A tryptophan on a helix was the landmark of this site on the target, an O-methyltransferase from Piscirickettsia. The binder was a 73-residue minibinder. Every structure and effect on binding described here was computed, not measured.

Target sequence: MKNMPDIVNADIEQYCHEITQPESPLLRELVADTWENMSGPQMMTGRVPAKLLRMLIQLMGAKYVLELGTYTGYSALTIAEALPEDGHVISCDVNPMCKSFSRYYFEQSPHGYKIDLRIAPAFETIMTLPENHFDLVFLDADKANYLKYYEATLSKLVRGGLLVIDNALWYGEVLVPRSKHAIGVHELNAHLTADERVENVLLTIRDGMHLVRKK

Starting binder, the first lead: YIKFSAEEVRRLSRRVVKFVEDKLDNDFDPDSEDSYHQLHYLRYMYDKAEEYGLKEEMEELEKVHDRLDRALQ

In silico complex, binder last:
């Protein structure tokens, strides 16, 4: 088996996970169910990035969130739990199998009413959305289209709004990108460093978290 | 970062091996982002199997990993 270097030492990552306060009981049930019943369960956002996302939402007083990439609904429900009572998250995915799994958990949560799940191609959903409306956009959709998603959603963010990009290091493959996925992630990263419309920081958390603030 | 027992690692390892073999045999898509996630899942489970010395599972995980890796190239 090829030995891929960890982005962060595995024992240190485990320590951070153990010290970070756990998810709500319902979210922990979702995590267990994902490991039992879904393909690729290791790709869920994870406790540490989710807690950071929760803290960002709460500190900025975010009210309107757009998520691209629902998967099992872990991030959507994390966002909903962090939002105020009148907050709202639109979560987009193309996969109908994600719909039934995620809706099961959304329906059990007292925060599920904040979640508007849209099963449609992401660009179709984005085209329907108001300009200068969202406080935060969470980008976790198909990596080959990251730059296109960025350009399509930047106008949807309010001034001072935050874009949070997951998988921004793509298993370390951004260092020598070969696949269309790694190329898409790297192209957006390189674009962001030169984009005068934003300020950015790329964090070595899990598979990379790129924070981008619209000026 | 769930801490799995040896029995859980054995069960999950066998499941991902079967899942990936079925995909490779029937409806493999080399452009699928999911295939790259599965490649890394196989590596993750190999490391967990190695922690417990589960040699049979390590061998099966490595075989299907190498098959998937070649298919993605």

## Mutant 1

In Arg15Lys/Asp34Glu/Tyr46Phe, the old arginine had hydrogen-bonded to the backbone of target Trp35 and Glu36, the aspartate had grazed Ser39, and the tyrosine had rested on Met1. The model suggested unchanged binding, so the current lead stayed. Lys15 formed a salt bridge with target Glu36, Glu34 hydrogen-bonded to Ser39 and Phe46 kept Met1, so similar side chains probably did similar work.

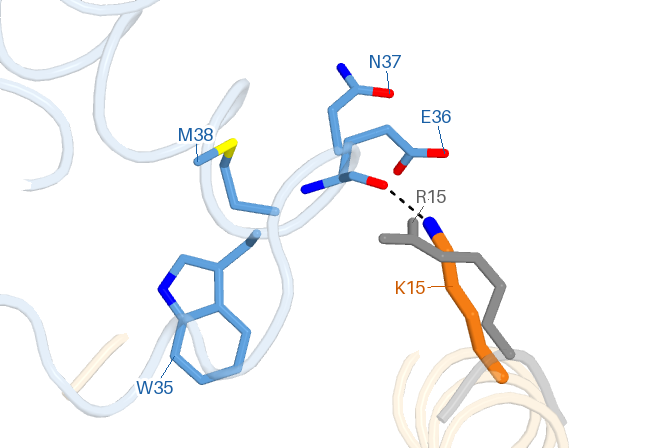
Arg15Lys near target Trp35 and Glu36, with the old side chain gray, the new one orange and target residues blue. These views use one predicted model apiece and draw its polar contacts as dashes; the text follows the consensus of the predictions, so the two can differ.

## Mutant 2

His37Lys/Tyr41Ile/Leu42Ser replaced a histidine touching target Gln42, Met43, Trp170 and Tyr171, a tyrosine against Trp35, Pro41 and Gln42, and a leucine near Met1. The mutant was predicted to keep the current lead's affinity and was not adopted. Lys37 retained only target Met43, and the other two hardly reached the target. New contacts elsewhere, including binder Leu12 on target Trp35, may have compensated.

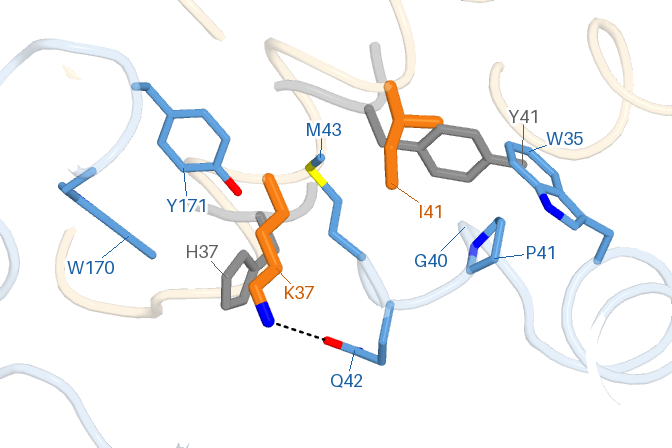
His37Lys/Tyr41Ile with target Trp35, Gln42, Met43 and Tyr171.

## Mutant 3

Asp34Asn/Leu61Ile changed residues that had only brushed target Ser39 and Met1, respectively. The modeled complex appeared as stable as that of the current lead, which was retained. Neither new residue held a contact, suggesting that both positions were peripheral.

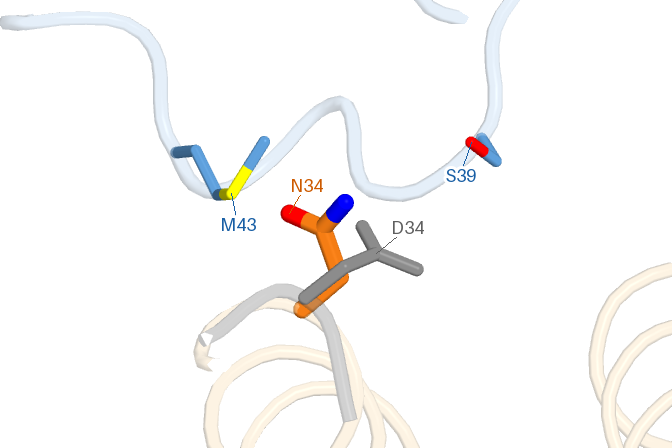
Asp34Asn with target Ser39 and Met43.

## Mutant 4

Lys3Thr/Phe19Tyr/Arg43Lys altered a loop lysine with no lasting partner, a ring on target Ser39 and an arginine against Met1 and Met4. The model suggested tighter binding, and this became the current lead. Tyr19 stayed on target Ser39, Thr3 grazed Gln14, and Lys43 added a salt bridge to Asp6. That charge pair plausibly helped, although it was not tested alone.

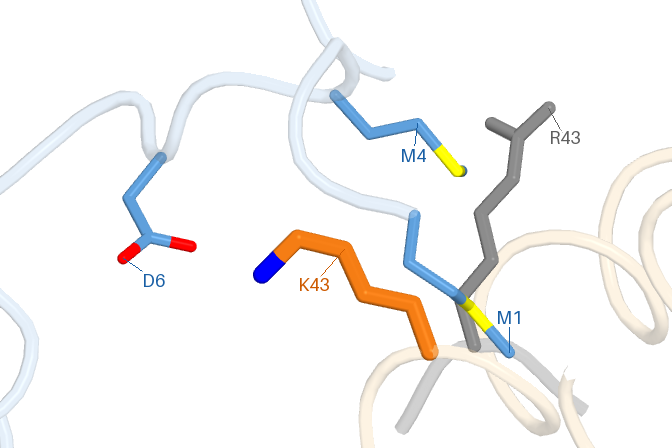
Arg43Lys with target Met1, Met4 and Asp6.

## Mutant 5

Glu33Ile/Tyr41Leu/Tyr46Phe replaced the tyrosines on target Trp35 and Met1, plus a glutamate nestled among Asp142, Lys143, Trp170 and His181. The mutant was predicted to lose affinity and was dropped. Most packing survived, but Ile33 lacked the glutamate's hydrogen bond to the target Lys143 backbone, one possible cause.

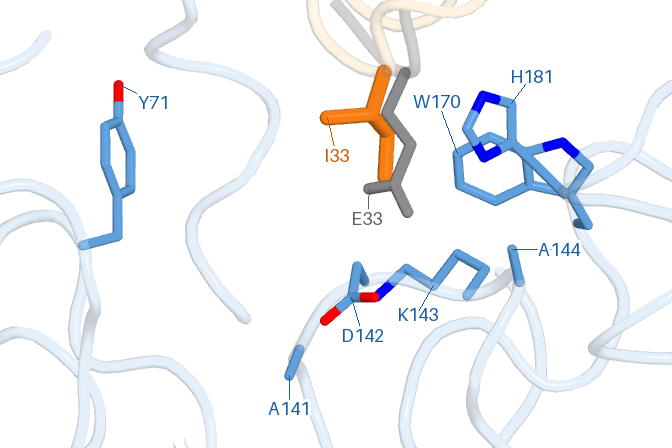
Glu33Ile with target Asp142, Lys143, Trp170 and His181.

## Mutant 6

His37Tyr/His65Phe exchanged one histidine hydrogen-bonded to target Gln42 and Tyr171 and another lying on Met1 and Met4. The modeled complex appeared about equally stable, so the current lead stood. Both new rings preserved the packing, while the hydrogen bonds disappeared, suggesting that they were dispensable.

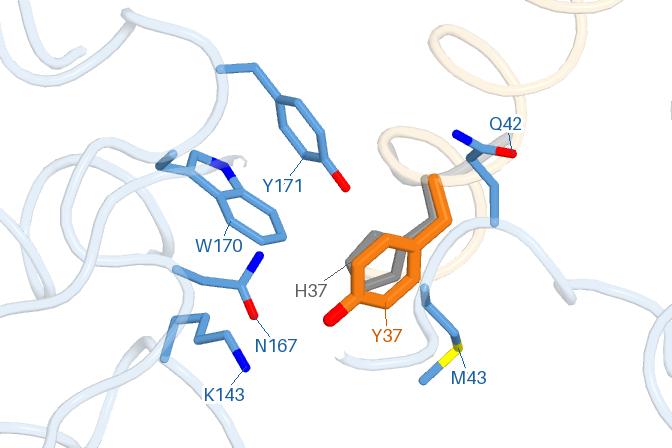
His37Tyr with target Met43, Trp170 and Tyr171.

## Mutant 7

Tyr1Gly/Tyr44Leu removed rings that had lain against target His17 and Trp35, respectively. Modeling indicated tighter binding, and the mutant became the current lead. Gly1 made a backbone hydrogen bond to target Gln14, while Leu44 only skimmed Trp35 and Gln42. These sparser contacts did not explain the gain.

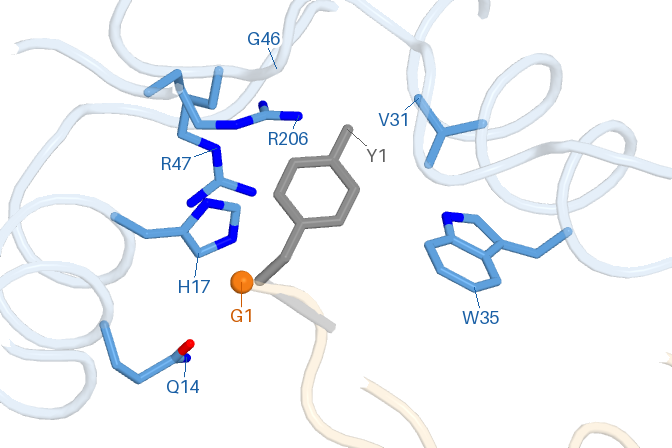
Tyr1Gly with target Gln14 and His17.

## Mutant 8

Glu33Ile/Tyr41Asn/Lys43Glu changed the glutamate bonded to target Lys143, the tyrosine on Trp35 and the lysine paired with Asp6. Predicted affinity fell sharply, and the mutant was discarded. It could not be placed reliably on the target. Putting an acid near target Asp6 may have compounded the loss of a hydrogen bond and a ring.

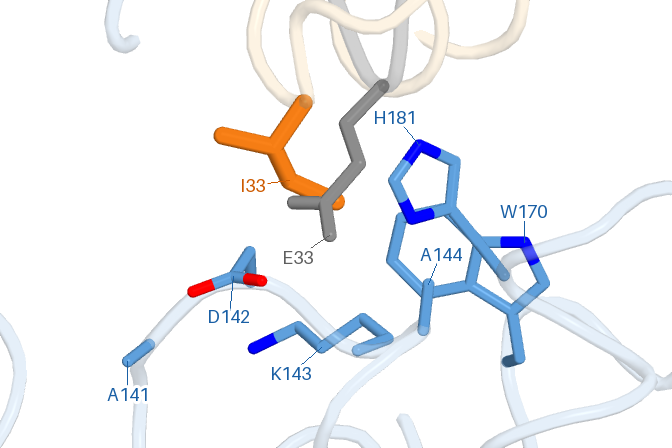
Glu33Ile with target Lys143, Trp170 and His181.

## Mutant 9

In Ile2His/Asp31Glu/Lys43Phe, the isoleucine had touched target Trp35, the aspartate Lys180 and His181, and the lysine Met4 and Asp6. The modeled complex appeared less stable, so the current lead remained. His2 kept target Trp35, Glu31 lost Lys180, and Phe43 shifted to Met1 and Asn3. Giving up the Asp6 salt bridge may have contributed.

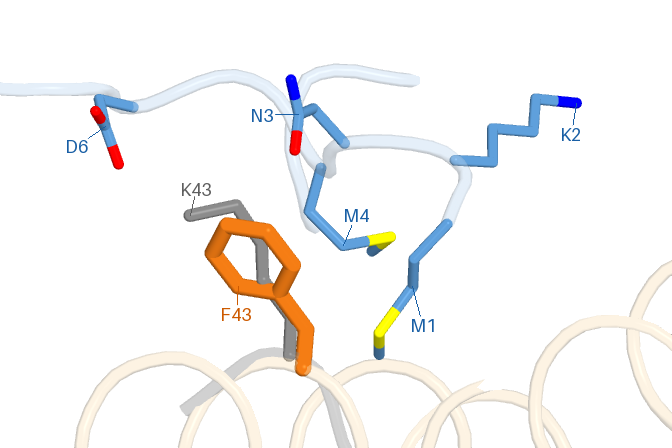
Lys43Phe with target Met1, Asn3, Met4 and Asp6.

## Mutant 10

Arg15Tyr/Tyr36Asn/Leu44Glu replaced the arginine bonded to the target backbone at Trp35 and Glu36, a tyrosine against Trp170, Ser179 and His181, and the leucine near Trp35. The model suggested much looser binding, and the mutant was set aside. No dependable binding arrangement emerged. Lost hydrogen bonds, lost aromatic packing or a charge beside the tryptophan could each have been responsible.

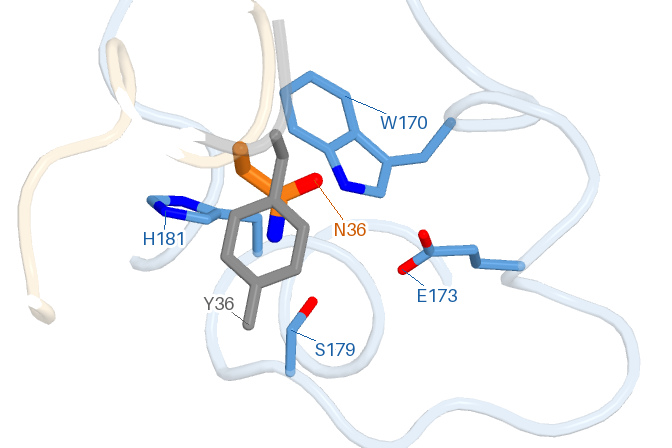
Tyr36Asn with target Trp170, Ser179 and His181.

## Mutant 11

Phe4Tyr/Asp31Val/Glu33Gly altered a ring on target Trp35, an aspartate by Lys180 and His181, and the glutamate bonded to Lys143. A large loss of affinity was predicted, and nothing was carried forward. The binder's placement was uncertain, but removing both acids from beside two target lysines was a plausible cause.

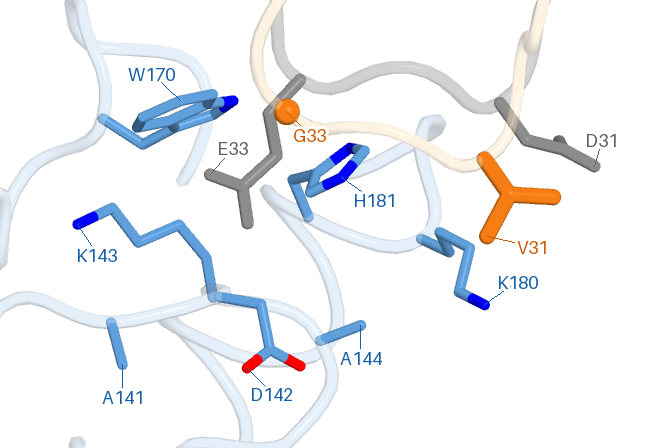
Asp31Val/Glu33Gly with target Lys143, Lys180 and His181.

## Mutant 12

Before Ile2Val/Gln38Met/His65Tyr, the isoleucine had touched target Trp35, the glutamine had hydrogen-bonded to the Ser39 backbone, and the histidine had met Met1 and Met4. The modeled complex appeared less stable, and the mutant was dropped. Val2 kept its contact, but Met38 lost the hydrogen bond and Tyr65 lost target Met4. Either loss might have mattered.

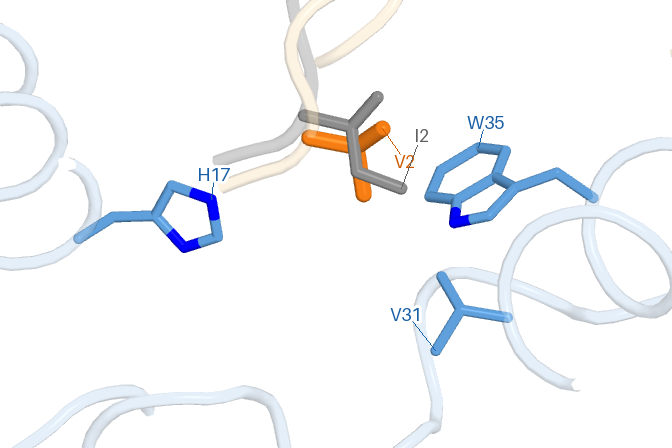
Ile2Val with target His17, Val31 and Trp35.

## Mutant 13

His37Arg/Tyr41Phe changed the histidine against target Met43, Trp170 and Tyr171 and the tyrosine against Trp35, Pro41 and Gln42. Modeling suggested far looser binding, leaving the current lead in place. Phe41 preserved its packing, whereas Arg37 lost target Tyr171 and approached Lys143. Repulsion was a likely factor, as the lysine tolerated here earlier had shown no such approach.

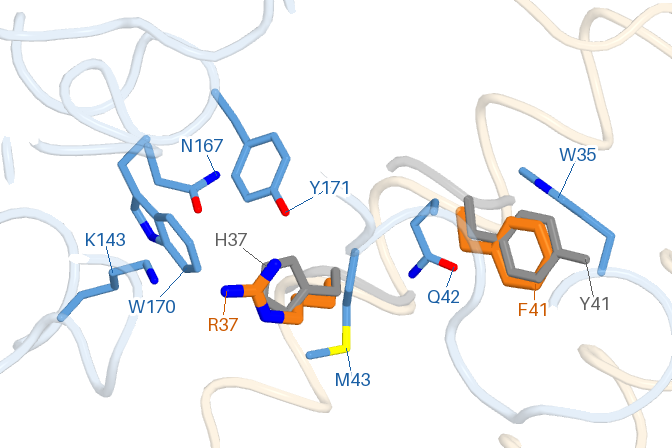
His37Arg/Tyr41Phe with target Trp35, Lys143, Trp170 and Tyr171.

## Mutant 14

Thr3Asp/Arg15Leu/Tyr46Ser replaced a threonine grazing target Gln14 and Glu18, the arginine bonded to Trp35 and Glu36, and the tyrosine on Met1. The mutant was predicted to lose much affinity and was rejected. Asp3 gained target His17 and a salt bridge to Arg47, but Leu15 made no hydrogen bonds and Ser46 lost contact. Those losses apparently outweighed the gains.

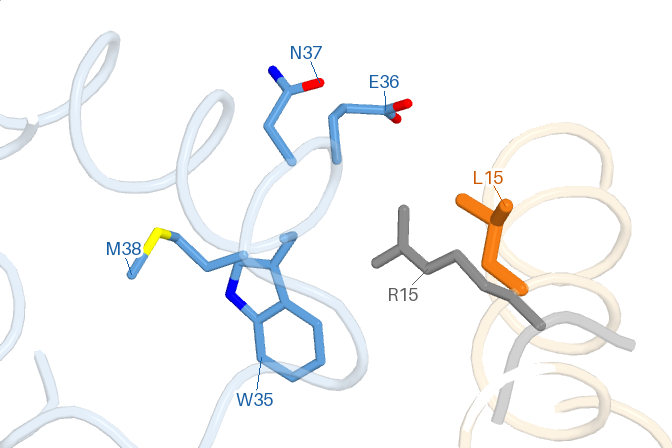
Arg15Leu with target Trp35 and Glu36.

## Mutant 15

Glu33Asp/Met45Asn shortened the acid bonded to target Lys143 and replaced a methionine just reaching Trp35. The computed complex appeared far less stable, and the current lead stayed. No reliable contacts could be assigned. Aspartate may have been too short to reach the target backbone, or asparagine may have unsettled the binder's second helix.

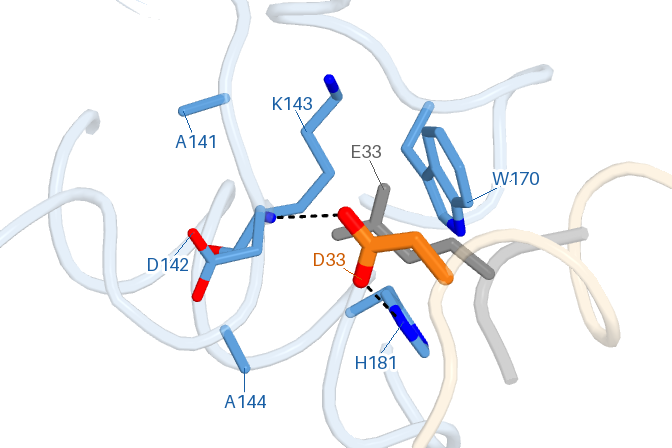
Glu33Asp with target Lys143, Trp170 and His181.

## Mutant 16

Ile2Glu/Leu12Tyr changed two aliphatic residues that had both leaned on target Trp35. The model suggested tighter binding, making this the current lead. Both kept that contact. Glu2 added target Val31 and a salt bridge to Arg28, and Tyr12 hydrogen-bonded to Glu36. These polar links probably outweighed any repulsion between binder Glu2 and nearby target Glu23.

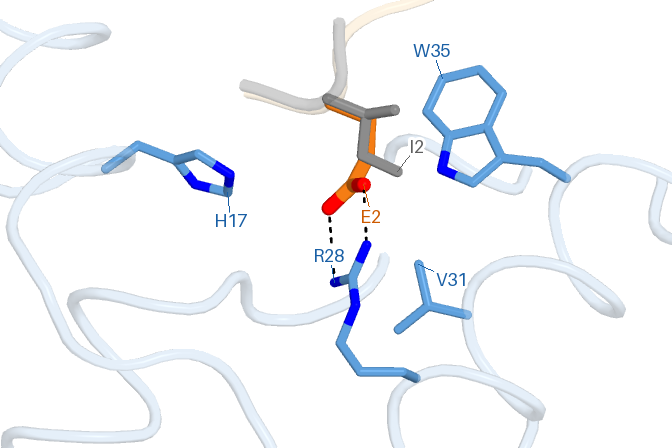
Ile2Glu with target Arg28, Val31 and Trp35.

## Mutant 17

Gly1Thr/Glu2Met/Lys43Met replaced the glycine bonded to target Gln14 and His17, the glutamate paired with Arg28, and the lysine, then touching only Met1 and Met4. Predicted affinity fell, and the mutant was not kept. Thr1 lay against target Glu13 and His17, and both methionines preserved the earlier packing. The missing Arg28 salt bridge was a possible explanation.

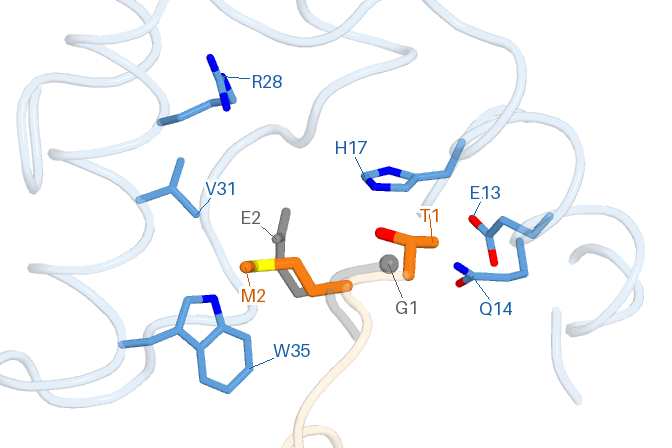
Gly1Thr/Glu2Met with target Glu13, His17, Arg28 and Trp35.

## Mutant 18

Tyr19Phe/Gln38Arg/Leu39Arg altered two residues contacting target Ser39 and a leucine on Met4. The modeled complex appeared more stable, and the mutant became the current lead. Phe19 only brushed target Ser39, Arg38 hydrogen-bonded to it, and Arg39 kept Met4 while forming a salt bridge with Glu173. Arginine's long stem and charged tip may have suited this mixed surface.

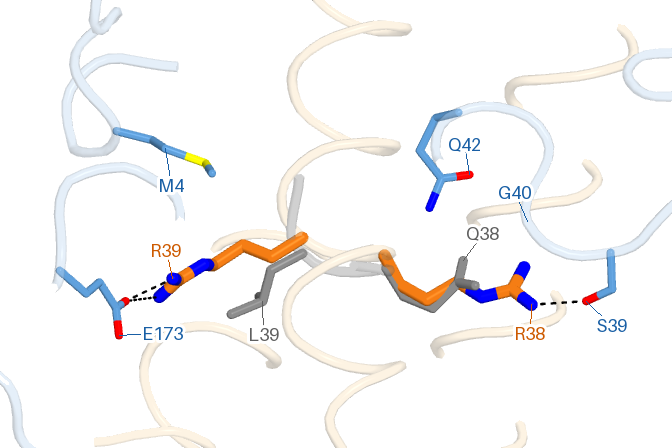
Gln38Arg/Leu39Arg with target Met4, Ser39 and Glu173.

## What the predictions favored

Mutant 18 was the best design, with far better predicted binding than the start. It carried Tyr1Gly/Ile2Glu/Lys3Thr/Leu12Tyr/Gln38Arg/Leu39Arg/Arg43Lys/Tyr44Leu, position 19 having returned to phenylalanine.

Final binder: GETFSAEEVRRYSRRVVKFVEDKLDNDFDPDSEDSYHRRHYLKLMYDKAEEYGLKEEMEELEKVHDRLDRALQ

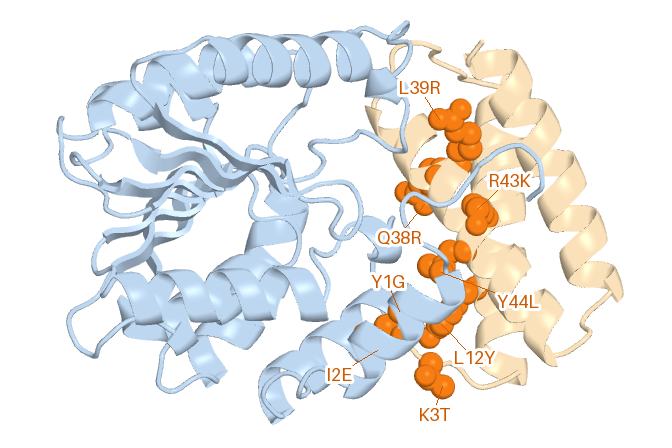
The final complex, with the target pale blue, the binder pale orange and side chains that differ from the start as orange spheres.

Replacements always came in groups, so preferences at single positions remained inferences. The predictions favored aromatic or nonpolar side chains around target Trp35, supplied by binder Phe4, Tyr12, Tyr41, Leu44 and Met45. They also favored rings at binder positions 36 and 46, against target Trp170 and Met1. Around this packing they favored complementary charges: binder Glu2 with target Arg28, Arg11 and a basic residue at 15 with target Glu36, Arg39 with target Glu173, and Lys43 with target Asp6. A full-length glutamate at binder position 33 suited the target Lys143 backbone, and a hydrogen-bond donor at 38 suited target Ser39.

The predictions disfavored combinations that replaced binder Glu33 or Lys43, removed the positive charge at 15, put small polar residues in place of the rings at 36, 41 or 46, or brought an arginine at 37 close to target Lys143.